The binder covers a largely helical surface of a transcriptional regulator from Twortvirinae, where charged side chains lie beside a hydrophobic patch that extends into nearby loops.

Target sequence: MKRMEFEKGESTKQAVEKAVEKYLAKQDRLVPVKEAYEVLSQTNATVARMTYEGFEKIAREQLTEHAMKYM

Starting binder, a nanobody (VHH): QVQLVESGGGSVQAGGSLRLSCAASGSTLDPDAMGWFRQAPGKEREGVAALLVSTGRTYYADSVKGRFTVSLDNAKNTVYLQMNSLKPEDTALYYCAAFDYSSRRVGGQEAWNYWGQGTQVTVSA

Backbone model:
Amino acid sequence: MKRMEFEKGESTKQAVEKAVEKYLAKQDRLVPVKEAYEVLSQTNATVARMTYEGFEKIAREQLTEHAMKYM
Amino acid sequence: QVQLVESGGGSVQAGGSLRLSCAASGSTLDPDAMGWFRQAPGKEREGVAALLVSTGRTYYADSVKGRFTVSLDNAKNTVYLQMNSLKPEDTALYYCAAFDYSSRRVGGQEAWNYWGQGTQVTVSA
Repeated sequence: MKRMEFEKGESTKQAVEKAVEKYLAKQDRLVPVKEAYEVLSQTNATVARMTYEGFEKIAREQLTEHAMKYM
Repeated sequence: QVQLVESGGGSVQAGGSLRLSCAASGSTLDPDAMGWFRQAPGKEREGVAALLVSTGRTYYADSVKGRFTVSLDNAKNTVYLQMNSLKPEDTALYYCAAFDYSSRRVGGQEAWNYWGQGTQVTVSA
């Protein structure tokens, strides 16, 4: 159980990070965290199982980094 | 509540250097990024440099890459802009800003929500 959360295979964090990366690749603007969650919770099984707060904690850095590219 | 105060602006000859400082006050400020913007007379405000607080990664406008460096001193809640090899084209009012996804604004305005008053940089030929 513990190993699968962090060290082997695709973790929840890794799955969310990949989904966010794929989504952001098509976005040329700042994307609000709430908007990203609304889209990905409907289109990605891992995100669909998450609370908004859980998603935000993982995705916030990626979304901020993307926003910096479009300042 | 939250206050950003810039300092270090002034006049310098081309090729010179200046270091801008931006002190943040307010115990609740926890920005996702800190940044510098500038606005020259008759021009739109433009992003100059930004720093992602969580990783320390930095971003620069093409016009300043290699000449300007943004940095953060977490202990002092102070962000700096070191400006080297200054050109007359760098003349502008420079603003410090904070990016905060957790803004309490209605409508989720997740952007540069906190701004300083600006500090003038003038570079003469």

All structures and outcomes here are computed predictions, and none comes from an assay. Numbering runs sequentially along each chain and follows no antibody scheme. Each variant changes the binder and is compared with the reference, the best design so far.

Good or bad for binding: A to I at position 33? Very bad, the prediction says. In CDR1, A33 rests against the target's M68, and with isoleucine no reliable bound arrangement emerges. The space probably suits a methyl group better than a larger, branched side chain.

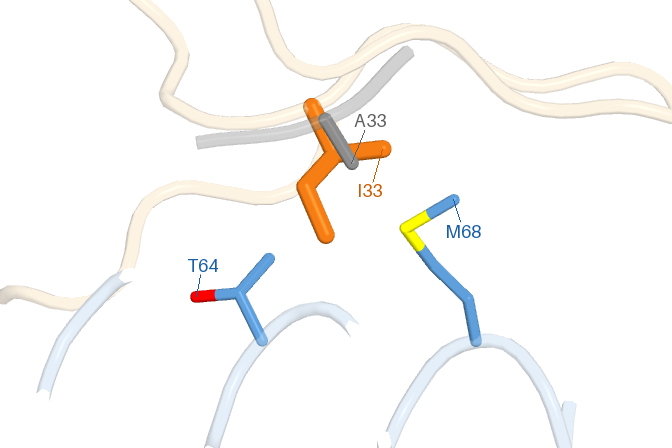
A to I at position 33, with the old side chain gray, the new one orange, and the target's T64 and M68 blue. Each close-up shows one of several predicted models, with close polar atoms joined by dashes; the discussion ignores those that don't recur across predictions.

Assuming the variant with T to L at position 55 were built, would it beat the reference at binding? Probably not; it is predicted to fall short. T55 in CDR2 only grazes the target's E61, whereas leucine packs against it. Pressing a hydrophobic group against a carboxylate may cost more than the contact gains.

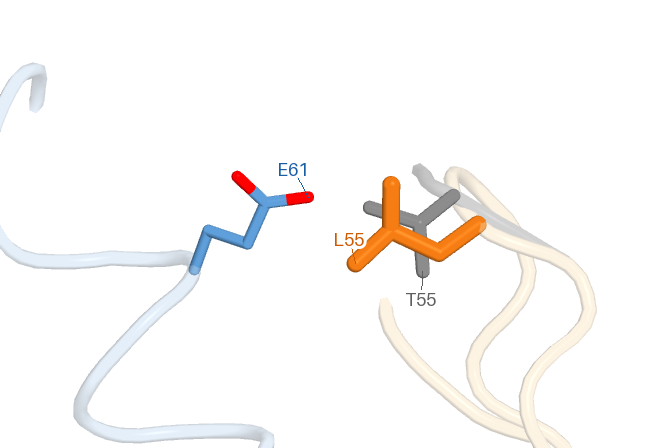
T to L at position 55, beside the target's E61.

How would A to L at position 50, with F to Y at position 99, alter engagement with the target? The pair greatly weakens predicted engagement. A50 in CDR2 meets the target's M71, while F99 in CDR3 lies against the target's L30, T64, A67 and M68. The variant cannot be placed with confidence. Either leucine's bulk or tyrosine's hydroxyl could disturb this mostly nonpolar patch.

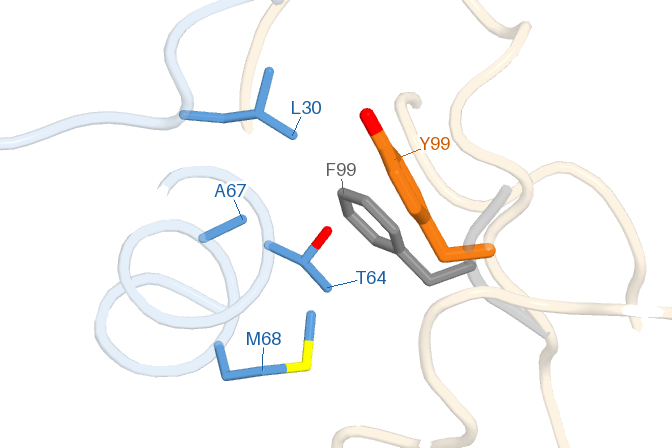
F to Y at position 99, overlaid on the reference's pose, with the target's L30, T64, A67 and M68.

Does Y to D at position 59 weaken the interaction? Yes, the modelled interaction weakens sharply. Y59 in CDR2 hydrogen-bonds to the target's E65 and lies along E65, M68 and K69. Aspartate yields no convincing complex, perhaps because it brings a negative charge near E65.

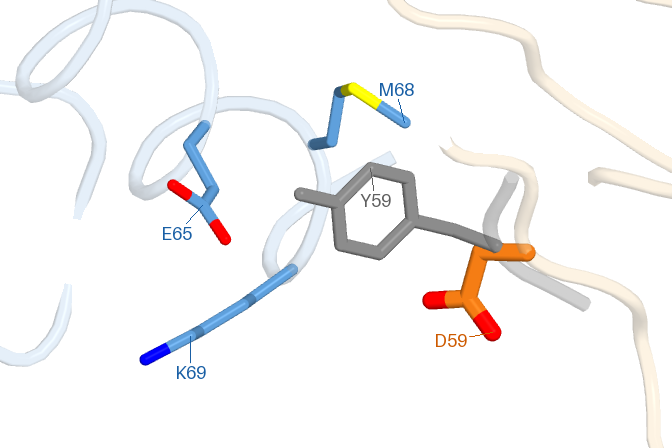
Y to D at position 59, with the target's E65, M68 and K69.

With Y to N at position 59, would the binder lose grip? No, its grip is expected to tighten, and this variant becomes the reference. Asparagine gives up the hydrogen bond and keeps only the contact with the target's M68. The binder's L52 now reaches the target's E65 and M68, while its F99 and W112 lose contact with M68. A smaller, neutral side chain may let CDR2 settle closer without aspartate's repulsion.

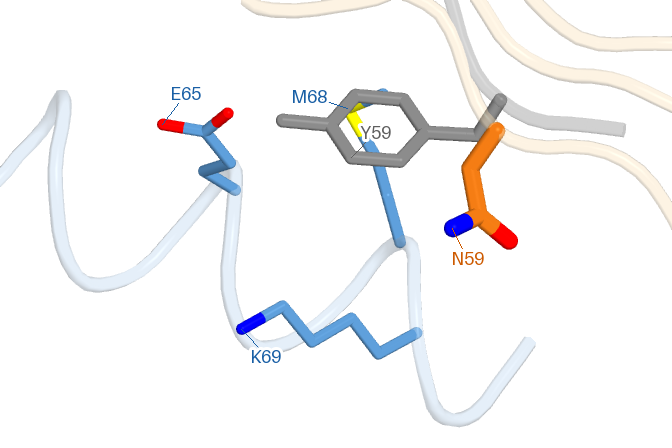
Y to N at position 59, with the target's E65, M68 and K69.

Good or bad for binding: S to Y at position 54? Very bad, by prediction. S54 in CDR2 hydrogen-bonds to the target's E61, and with tyrosine the binder finds no dependable position. The ring probably holds its hydroxyl too far out to replace serine's.

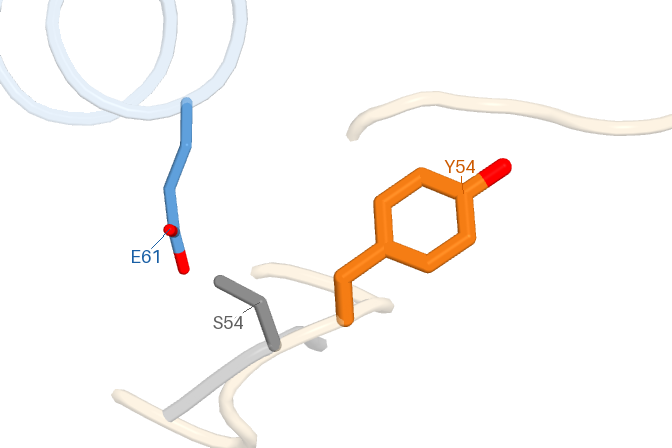
S to Y at position 54, beside the target's E61.

Would a variant with D to F at position 32 and F to Y at position 99 beat the reference? Probably not; its computed binding falls far short. D32 in CDR1 forms a salt bridge with the target's R60 and touches T64, while the binder's F99 covers the target's L30, T64 and A67. No trustworthy complex emerges. Losing the charge pair is a plausible cause, but tyrosine may contribute too.

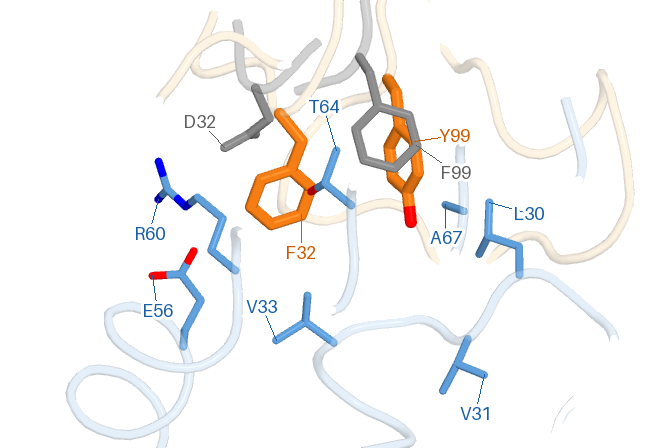
D to F at position 32 and F to Y at position 99, with target residues including L30, R60, T64 and A67.

How would T to R at position 58, with Y to M at position 101, affect engagement? Predicted engagement becomes much weaker. T58 in CDR2 brushes the target's M68, and arginine makes no lasting contact. In CDR3, methionine meets the target's V33, R60, L63 and T64, just as tyrosine does. A flexible chain may fill that site less well than a ring, but the contacts do not settle which change is responsible.

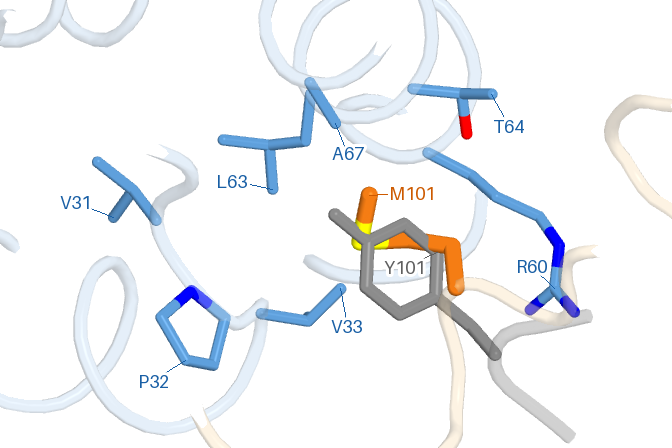
Y to M at position 101, with target residues including V33, R60, L63 and T64.

Do D to I at position 32 and N to G at position 59 weaken the interaction? Yes, severely, according to the prediction. The changes remove the side chains that pair with the target's R60 and rest on its M68, and the binder's placement becomes uncertain. Either loss could matter, and glycine may also loosen the backbone.

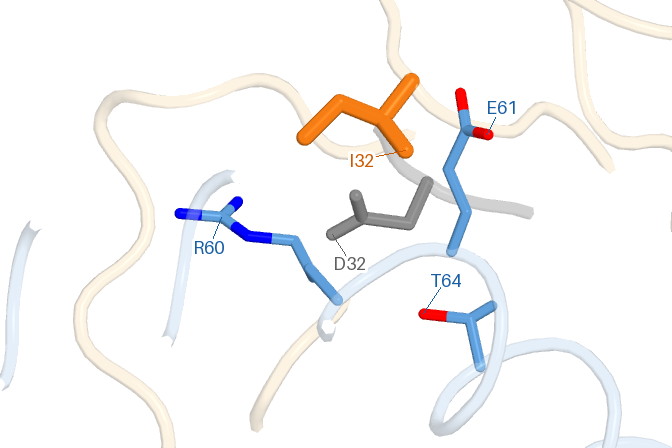
D to I at position 32, with the target's R60, E61 and T64.

With S to G at position 54, would the binder lose grip? Yes, its modelled grip loosens greatly. Glycine has no hydroxyl to offer the target's E61 and keeps no stable contact. The binder's A33 also loses touch with the target's M68, suggesting that the effect spreads beyond CDR2.

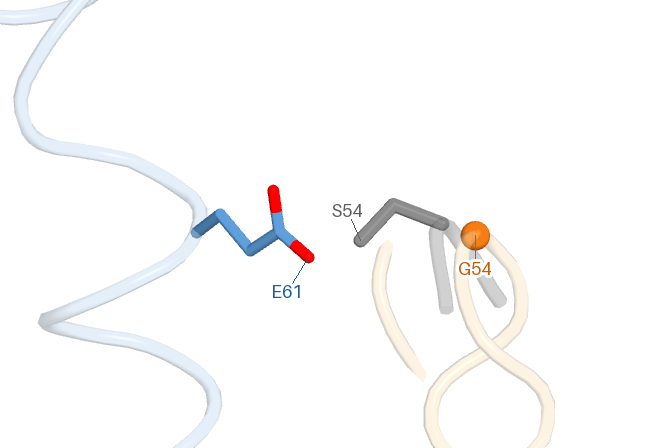
S to G at position 54, beside the target's E61.

Good or bad for binding: S to I at position 54? Very bad, in the computed comparison. Isoleucine's side chain cannot hydrogen-bond and merely skims the target's E61, while the binder's L52 loses its contact with the target's E65. Hydrophobic bulk seems a poor substitute for serine's polar bond.

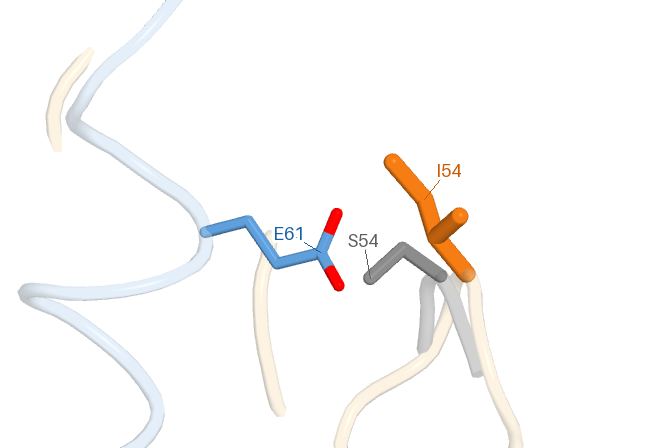
S to I at position 54, beside the target's E61.

If built, would the variant with D to V at position 32 beat the reference? Probably not; it is predicted to bind far less well. Valine cannot form the salt bridge to the target's R60, and no credible bound arrangement appears. Because this change comes alone, it points directly to the importance of D32, probably through its charge.

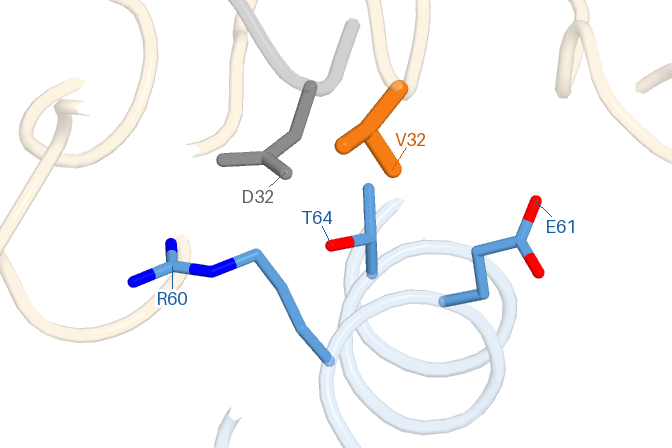
D to V at position 32, with the target's R60, E61 and T64.

How would S to N at position 54 alter engagement? It greatly weakens modelled engagement. Although polar, asparagine loses the hydrogen bond to the target's E61 and hardly touches it. The binder's Y101 gains a hydrogen bond to the target's L63 backbone, and the binder's V106 meets the target's P32, but these do not compensate. Serine's short reach appears to matter alongside its polarity.

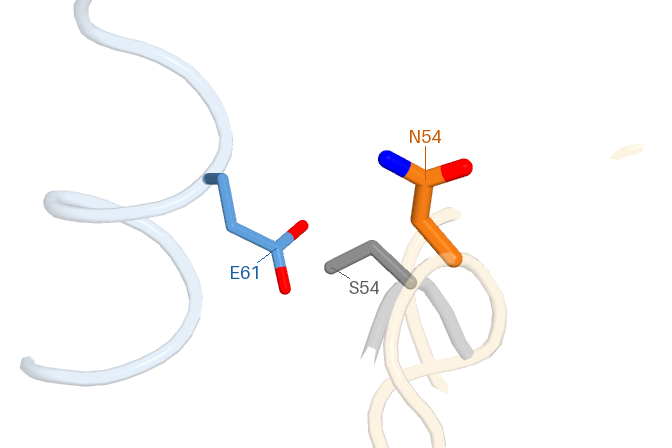
S to N at position 54, beside the target's E61.

Do L to I at position 51 and T to A at position 55 weaken the interaction? No, the predicted interaction tightens, and both CDR2 changes enter the reference. Before and after, position 51 only brushes the target's M68, and position 55 its E61. The binder's R57, however, gains a salt bridge to E61. A subtle adjustment of the loop may allow this, though neither change can be credited alone.

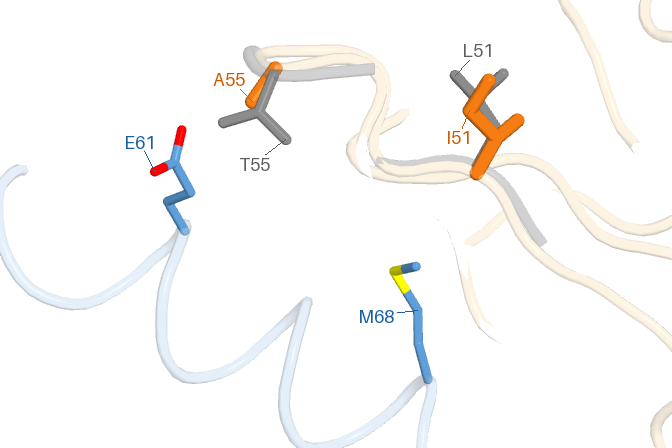
L to I at position 51 and T to A at position 55, with the target's E61 and M68.

With Y to W at position 101, would the binder lose grip? No, its grip is predicted to tighten, and tryptophan joins the reference. Tyrosine here hydrogen-bonds to the target's V31 backbone and nestles among its P32, V33, R60, L63 and T64. Tryptophan keeps that packing, adds the target's L30, and hydrogen-bonds to T64 instead. Its larger ring system probably fills the site more fully while still offering a donor.

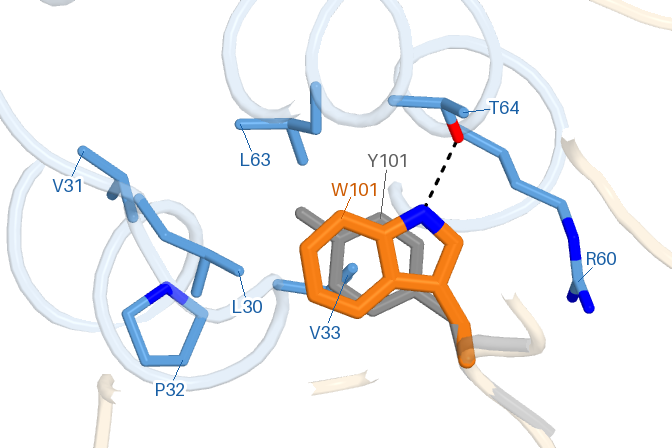
Y to W at position 101, with the target's L30, V31, P32, V33, R60, L63 and T64.

Good or bad for binding: W to F at position 112? Very bad, as modelled. Both rings at this CDR3 position rest against the target's M71, so the contacts do not explain the drop. Tryptophan may cover the methionine better or help support the loop.

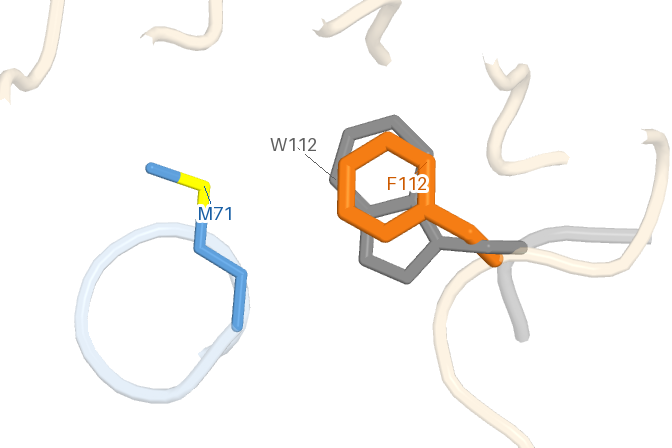
W to F at position 112, beside the target's M71.

Would a variant with S to E at position 54 beat the reference? Probably not; its expected binding falls short. The hydrogen bond to the target's E61 gives way to a glancing contact between like charges. The lost bond is the likelier cause, since neutral replacements also fare poorly.

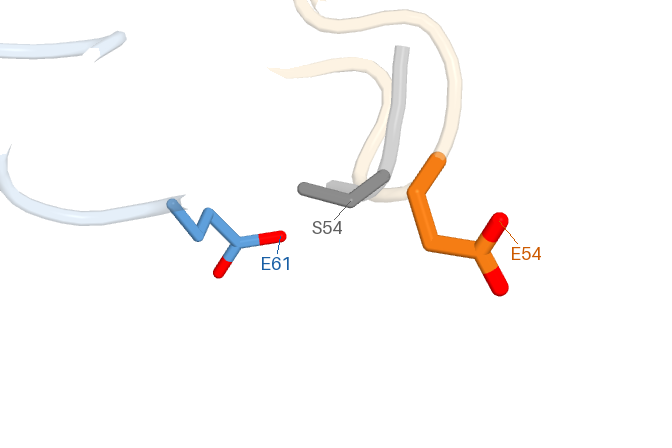
S to E at position 54, beside the target's E61.

The best design overall carries Y to N at position 59, L to I at position 51, T to A at position 55 and Y to W at position 101. It is predicted to bind far better than the start, with a confidently modelled interface.

Its sequence: QVQLVESGGGSVQAGGSLRLSCAASGSTLDPDAMGWFRQAPGKEREGVAAILVSAGRTNYADSVKGRFTVSLDNAKNTVYLQMNSLKPEDTALYYCAAFDWSSRRVGGQEAWNYWGQGTQVTVSA

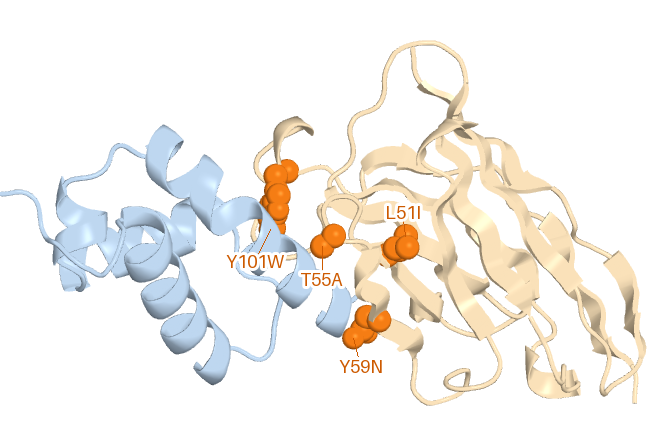
The whole final complex, with the target pale blue, the binder pale orange, and side chains that differ from the start as orange spheres.

Against this target, the predictions favor precise polar partners for its charged residues: an acidic D32 for the target's R60, the small hydroxyl of S54 for its E61, and a basic R57 for its E61 and E65. They also favor large aromatic side chains in CDR3, with W101 between the target's L30 to V33 stretch and the helix bearing T64, F99 against its L30, T64 and A67, and W112 on its M71. Around the target's M68, they favor a small A33 and a neutral N59 alongside the binder's L52, with I51 and A55 supported only as a pair.

They argue against replacing the binder's D32 or S54, adding hydrophobic bulk at positions 33 or 55, placing aspartate at 59, and shrinking the ring at 112. Leucine at 50, arginine at 58, glycine at 59, tyrosine at 99 and methionine at 101 call for caution, but the evidence against them comes only from paired changes.